# Side-chain replacements in a minibinder against a yeast Snare-like protein

Target, a Snare-like protein from Saccharomycetales: MTVKIKFVSIISDKNSPLFIKSSDTIDENKPESEIDANVLLEQEKNNLLKYNFLSHISLDYIFTQIHRLPDPASTNTLSNINYALLLVHDGIAVYGLLTSTNTKILVGMDAHENVDIDLVPTFKALQRAYISYVCNPFLSLDDKVTIQSKKFDNSVAAIVRGWNNMAR

Starting design, a helical minibinder of 70 residues: SEEETRKAAQTPEFKKFLEEQNPIFKEIFQAWLDGTYSESNLDKFSDEELDKLLKSFLDFRELLKEALQN

In silico complex, binder last:
Amino acid sequence: MTVKIKFVSIISDKNSPLFIKSSDTIDENKPESEIDANVLLEQEKNNLLKYNFLSHISLDYIFTQIHRLPDPASTNTLSNINYALLLVHDGIAVYGLLTSTNTKILVGMDAHENVDIDLVPTFKALQRAYISYVCNPFLSLDDKVTIQSKKFDNSVAAIVRGWNNMAR
Amino acid sequence: SEEETRKAAQTPEFKKFLEEQNPIFKEIFQAWLDGTYSESNLDKFSDEELDKLLKSFLDFRELLKEALQN
């Protein structure tokens, strides 16, 4: 596999962004020559803006794609993962699912043709990490608070790294 | 918040809620209250059990929201 994950995004049931992580902060090593730290930070910032944009426009497609599924009333659970390709834009293919809580989990990948990929284990792992975060009775009740858990962030990093290392 | 949750957990309404949930939710919720919870506590549960646990926590959050709004 040569198709790499570029970002993971989570968006609340009220379409408020909860989390976004770029692969630039996970798997990317410096190129052969050292690059100025300011250049790398600026590239990461620009990529993050692009990925936030792609996440937002993916919302326009997720309900259409869900309604095309054979059982659109089905909710995604750990035992039943059903995701869809939402859009392809600017070299990135965005896949997503709607959880049983109407939360959106999005995975952006390098655009690809004629390559079978299976993101069920990836989405299952992401959903399990999200369940672990949400199973905390002390969480803020404020719907606009982003996910501020280092453990969750590390879990997402491990999931992305696991996929991308196999895709090398 | 933790303070809001601990206060709510003392009310008869929340005690009744806790007794109505499956044993898994009660176990995990109590581990949080006791300060003994770790993420490894979830490793023993099946996918179906974790799905049920999620639903119980979401139901708790809704009940807590209602209690705070009066």

The site centred on an exposed, largely nonpolar target loop running from Cys135 to Leu141. Beside it lay a helix bearing Lys124, Arg128, Ile131, Ser132 and Val134, and loops around Leu78 and Thr101. All structures and binding outcomes here were predicted computationally, not measured.

Each variant was built on and compared with the template, meaning the best design up to that point. Replacements are always in the binder, and the partners they touch belong to the target.

## The Pro137 loop and the adjoining helix

The first variant was E2Y+L50D. Glu2, in the binder's first helix, lay against Phe138, while Leu50, in its fifth, packed against Leu78 and Arg128. The calculation strongly disfavored the pair. Tyr2 still touched Phe138, and Asp50 formed a salt bridge with Arg128 and met Ile131, but left Leu78. The ion pair may not have repaid the lost nonpolar packing, although Tyr2 could share the blame.

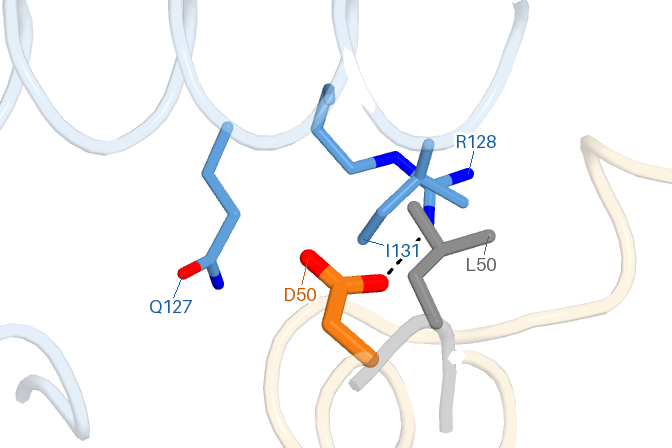
L50D near target Gln127, Arg128 and Ile131, with the old binder overlaid on the new pose; old side chains are gray, new ones orange and target residues blue. Dashes in these pictures mark polar contacts in a single prediction; the description keeps to bonds found in a majority of the models.

W32I+F57E replaced two binder aromatics. Trp32, in the third helix, spanned Cys135 to Phe138 and hydrogen-bonded to the Cys135 backbone, and Phe57, in the fifth, covered Cys135 to Pro137. The modelled interface deteriorated sharply. Ile32 could not supply that bond, and Glu57 touched Val134 and Cys135 but not Pro137. Prolines pack well against aromatic rings, so removing both probably left this loop poorly covered.

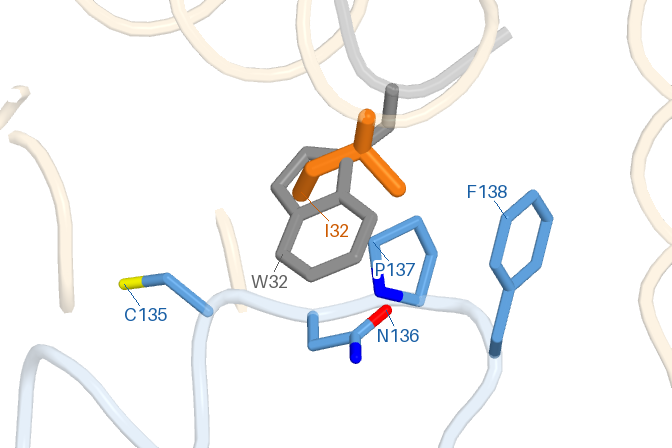
W32I beside target Cys135, Asn136, Pro137 and Phe138.

In E39M+F57I, the same phenylalanine changed along with Glu39, a fourth-helix residue that hydrogen-bonded to Ser132 and paired with Lys151. A large drop in affinity was predicted. Met39 touched both partners without polar bonds, and Ile57 reached only Cys135. A short, branched side chain may have been unable to extend to Pro137.

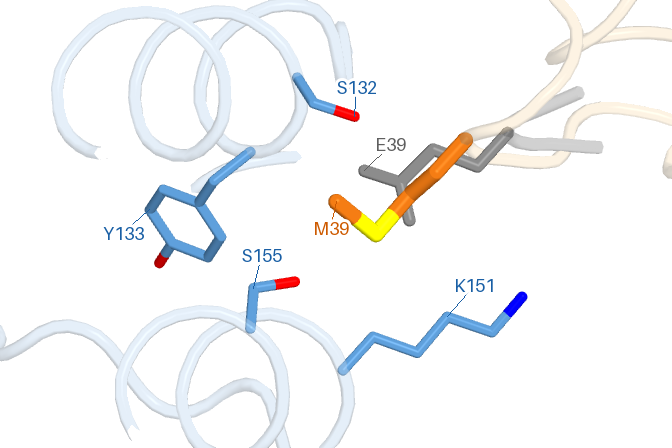
E39M among target Ser132, Tyr133, Lys151 and Ser155.

S1G+L42I altered the binder's first residue, which grazed Phe138 and Leu139, and Leu42, which rested on Ser132 from the fourth helix. The pair was predicted to be neutral. Both new residues kept those contacts, as suited such conservative replacements, though binder Glu39 lost its salt bridge.

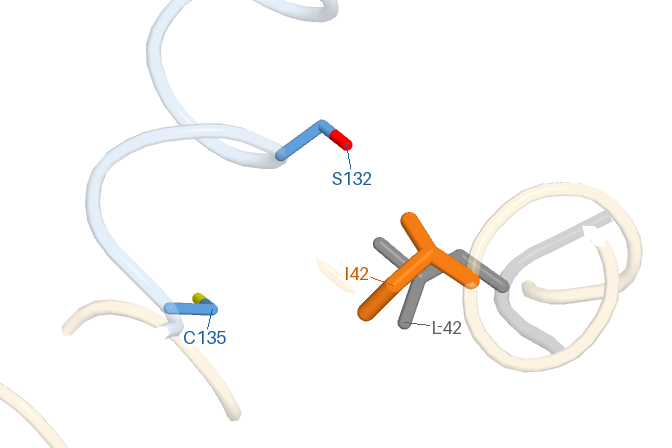
L42I near target Ser132 and Cys135.

S1Y+T5V combined the lightly engaged Ser1 with Thr5, which packed against Pro137 and Phe138 and hydrogen-bonded to the Pro137 backbone. This variant was expected to reduce affinity greatly. Tyr1 gained packing on Phe138 and Leu141, and Val5 kept the threonine's packing without its bond. Valine is shaped like threonine but lacks the hydroxyl, a plausible cause, though the added bulk of Tyr1 was another.

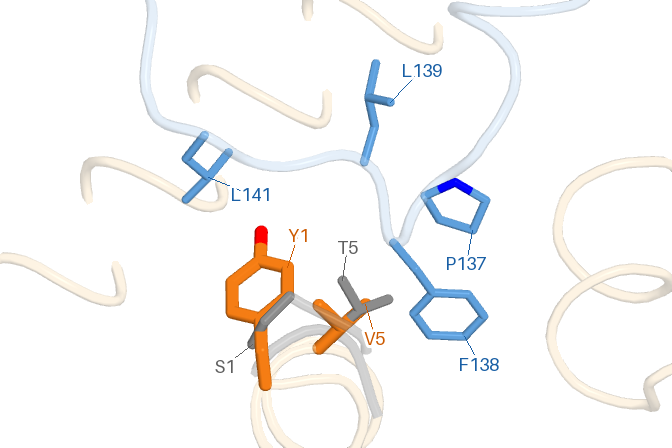
T5V and S1Y against target Pro137, Phe138, Leu139 and Leu141.

F29I+L64M changed binder Phe29, which touched Pro137 from the third helix, and Leu64, which touched Leu141 from the fifth. It was disfavored by the calculation. Both contacts survived and binder Glu39 lost its bond to Ser132, which did little to explain the result.

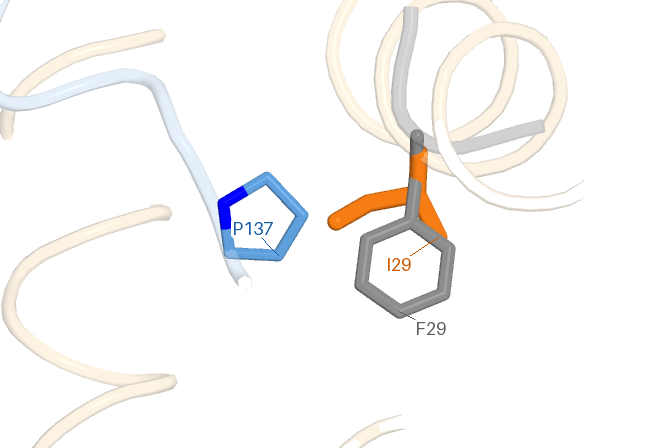
F29I next to target Pro137.

## The lysine contacts and the Val134 backbone

E39K+D47N removed two binder acids: Glu39, paired with Lys151, and Asp47, which paired with Lys124 and touched Leu78 and Ser79. Predicted affinity was essentially unchanged. Lys39 made a backbone hydrogen bond to Lys151, and Asn47 kept only Leu78. Both salt bridges seemed dispensable, perhaps because water competes well for exposed charges.

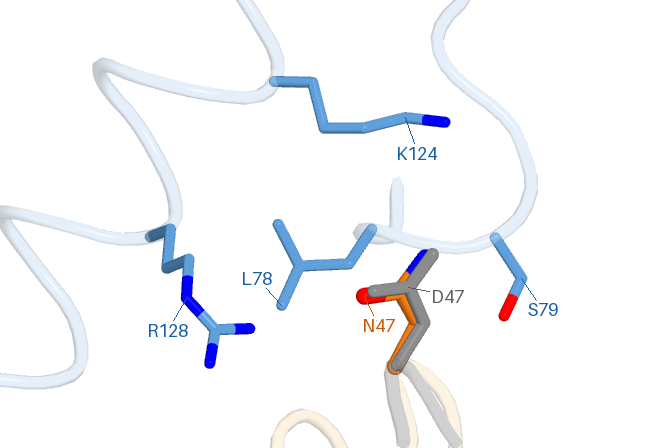
D47N near target Leu78, Ser79, Lys124 and Arg128.

F29W+F57R replaced two binder rings that lay against Pro137. The combination was predicted to be highly deleterious. Trp29 still touched the proline, as did Arg57, which also hydrogen-bonded to the Val134 and Asn136 backbones. Binder Thr5, however, lost its packing on Pro137. Burying a charge may have cost more than the new bonds returned, or the larger tryptophan may have crowded the loop.

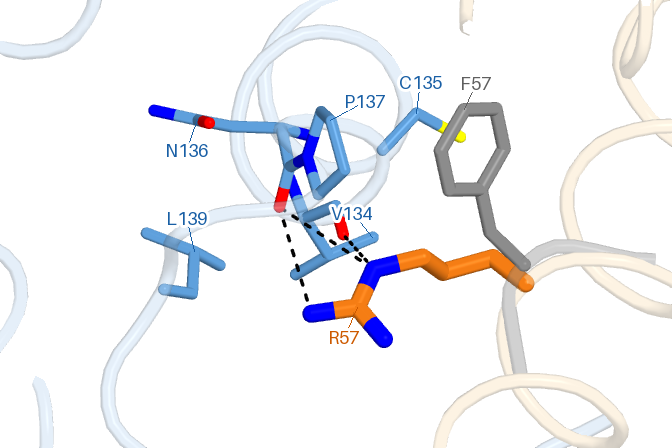
F57R beside target Val134, Cys135, Asn136, Pro137 and Leu139.

E39Q+R61K changed Glu39, the partner of Ser132 and Lys151, and Arg61, which touched Leu141 and bonded to the Ser140 backbone. The calculation showed no clear preference. Gln39 merely packed against Lys151, while Lys61 kept Leu141 and bonded to the Val134 backbone instead. Lysine apparently offered enough of arginine's reach and hydrogen bonding.

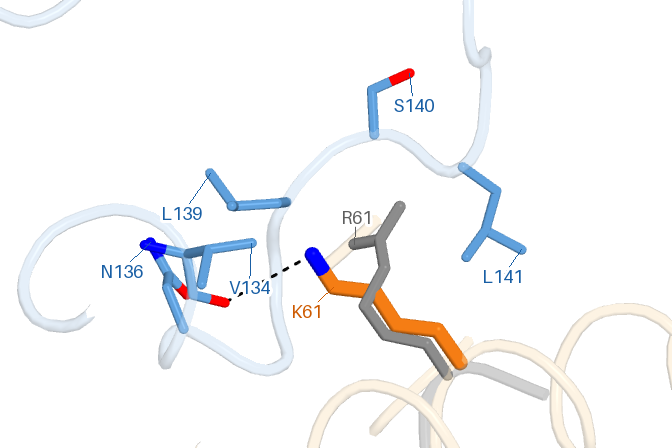
R61K near target Val134, Asn136, Leu139, Ser140 and Leu141.

## The fifth helix and the Thr101 edge

L54D+K55V changed neighbours in the binder's fifth helix. Leu54 packed against Thr101, Ile131 and Val134, whereas Lys55 had no stable partner. The modelled interface improved, and this variant became the template. Asp54 touched only Ile131, Val55 brushed Ser100 and Thr101, and binder Arg61 shifted its bond from Ser140 to the Val134 backbone. The contacts offered no clear explanation, though a smaller residue at 54 might have let the helix settle differently.

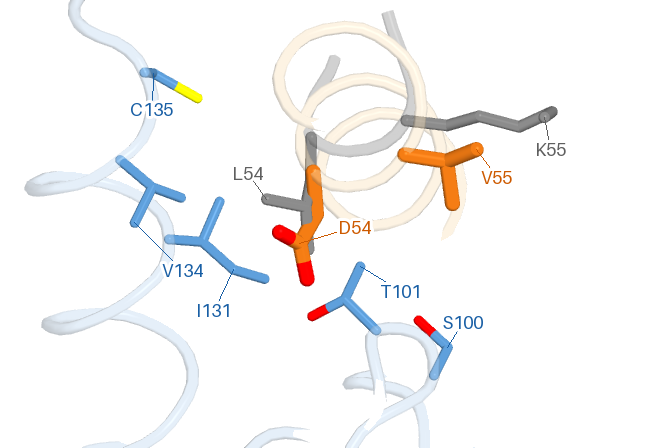
L54D and K55V facing target Ser100, Thr101, Ile131, Val134 and Cys135.

On this template, E39N+R61A shortened Glu39, still paired with Lys151, and Arg61, which bonded to Val134 and packed against Leu141. It was expected to reduce affinity. Asn39 hydrogen-bonded to Lys151, but Ala61 lost the backbone bond and scarcely reached Leu141. Since position 39 had tolerated other polar residues, the truncated arginine was the likelier cause.

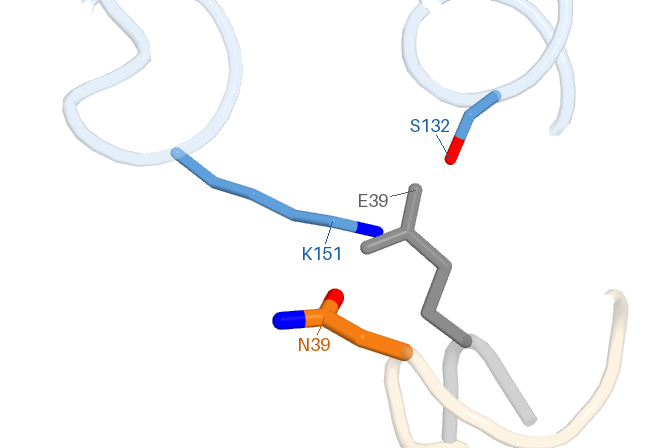
E39N near target Ser132 and Lys151.

D54S+V55A trimmed Asp54, on Ile131, and Val55, which skimmed Ser100 and Thr101. The effect was predicted to be neutral, so the template stood. Ser54 kept Ile131 and Ala55 grazed Thr101, suggesting that neither the aspartate's charge nor the valine's bulk was essential.

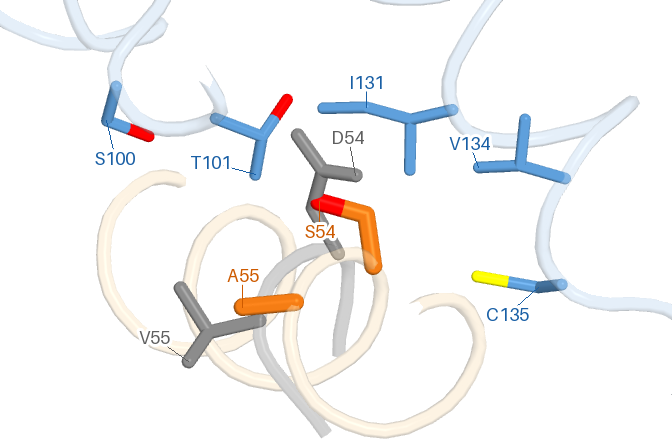
D54S and V55A facing target Ser100, Thr101, Ile131, Val134 and Cys135.

T5I+K65E changed Thr5, bonded to the Pro137 backbone, and Lys65, which touched Leu141 and paired with Asp143 while lying near Lys14. The calculation disfavored this heavily. Ile5 retained only Phe138, and Glu65 lost the salt bridge and most of its contact with Leu141. Either loss could have loosened the hold on the loop.

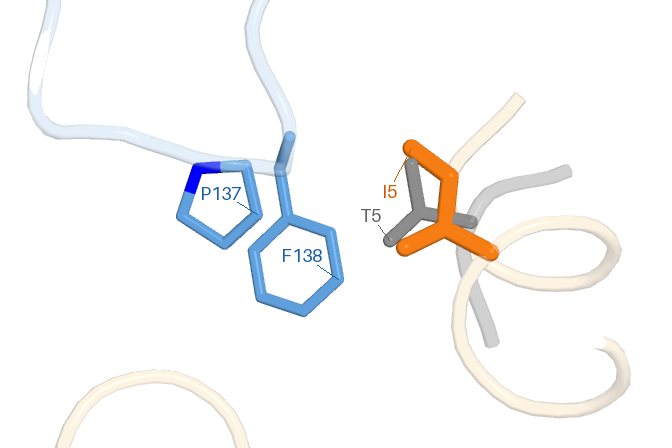
T5I beside target Pro137 and Phe138.

S1L+D51N replaced the peripheral Ser1 and Asp51, which packed against Thr77 and Leu78 and bonded to the Leu78 backbone. The modelled interface deteriorated. Leu1 reached Ser140 and Leu141, while Asn51 stayed on Thr77 but traded Leu78 for a bond to Ser100. Bulk at the terminus or the lost charge could have been responsible.

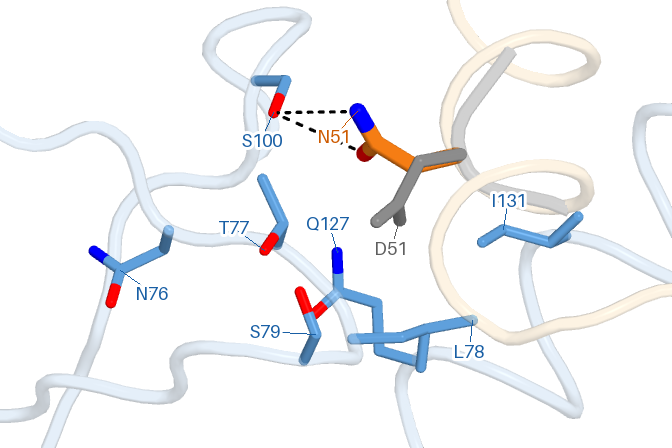
D51N near target Asn76 to Ser79, Ser100, Gln127 and Ile131.

D51E+L58Y changed the same aspartate, bonded to Leu78, and Leu58, which rested on Thr101. The pair was expected to enhance affinity and was carried forward as the template. Glu51 touched Thr77 and bonded to Ser100, much as Asn51 had. Tyr58 kept Thr101 and extended to Asp13, packing against it and forming a hydrogen bond. That added reach may have helped, as may a glutamate, which suits helices better than aspartate.

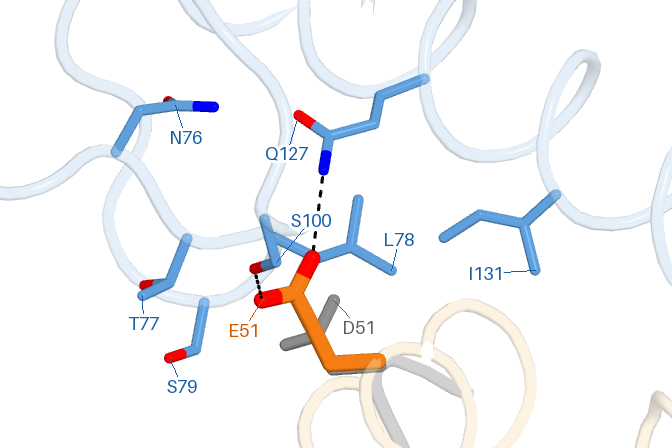
D51E near target Asn76 to Ser79, Ser100, Gln127 and Ile131.

## Backbone bonds along the loop and the Asp13 rim

T5V+W32N altered binder Thr5 and Trp32, which packed on the loop and bonded to the backbones of Pro137 and Cys135, respectively. It was predicted to be deleterious. Val5 again lacked the bond, while Asn32 preserved its own but packed only against Pro137. The missing hydroxyl and the missing ring were both plausible causes.

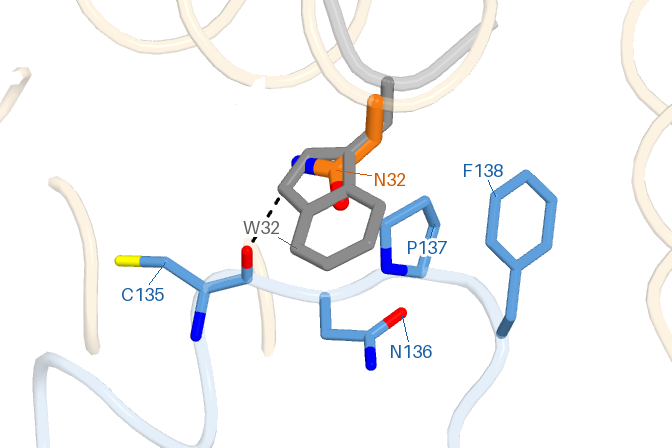
W32N beside target Cys135, Asn136, Pro137 and Phe138.

E39F+Y58Q replaced Glu39, paired with Lys151, and Tyr58, which touched Asp13 and Thr101. The calculation favored the template over this variant. Phe39 found no lasting partner, and Gln58 kept only Thr101. An aromatic ring probably gained nothing at this polar edge, and losing Asp13 may have added to the cost.

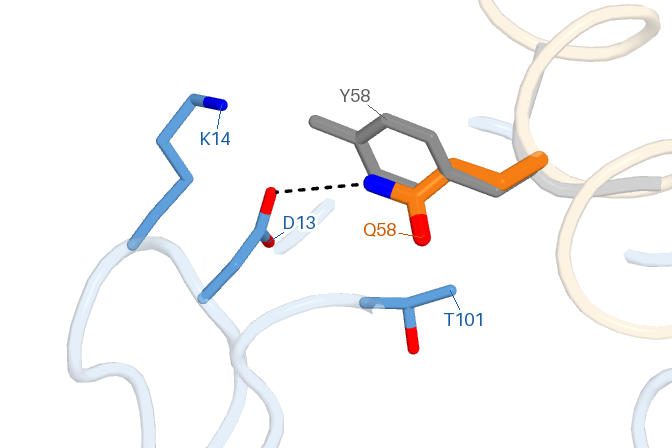
Y58Q near target Asp13, Lys14 and Thr101.

F57M+Y58N changed Phe57, now spanning Val134 to Pro137, and Tyr58, bonded to Asp13. Predicted affinity stayed about level. Met57 retained Cys135 and Pro137, suggesting that a long, flexible nonpolar chain could stand in for the ring. Asn58 touched only Thr101, so the Asp13 bond did not appear essential.

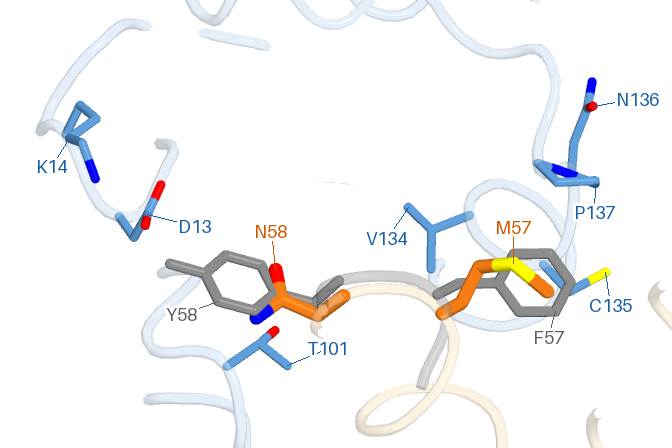
F57M and Y58N near target Asp13, Lys14, Thr101 and Val134 to Pro137.

## The whole interface

The best design carried D51E+L54D+K55V+L58Y. It was favored over the start, and its interface was predicted with confidence.

Final sequence: SEEETRKAAQTPEFKKFLEEQNPIFKEIFQAWLDGTYSESNLDKFSDEELEKLDVSFYDFRELLKEALQN

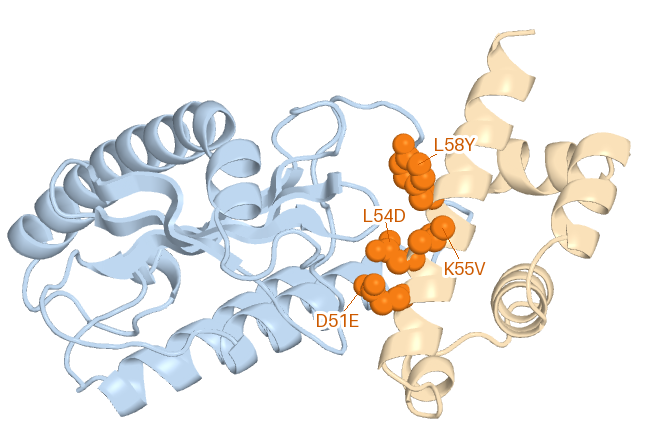
The final complex, with the target pale blue, the binder pale orange and side chains that differ from the start as orange spheres.

Because replacements came in pairs, single-position preferences remained inferences. Overall, the predictions favored enclosing the target's Cys135 to Phe138 loop with binder Phe29, Trp32 and phenylalanine or methionine at 57, with Thr5 bonding to its backbone. They also favored a long basic residue at binder position 61 and retaining Leu50 and Lys65.

Along the binder's fifth helix, the favored pattern was a small polar residue at 54 and a small nonpolar one at 55, with Glu51 and Tyr58 together facing the target's Ser100, Thr101 and Asp13. The salt bridges from binder positions 39 and 47 seemed optional. On these predictions, the things to avoid were charged or branched residues at 57, nonpolar ones at 5 or 39, bulk at position 1, and giving up nonpolar coverage of the loop for extra polar bonds.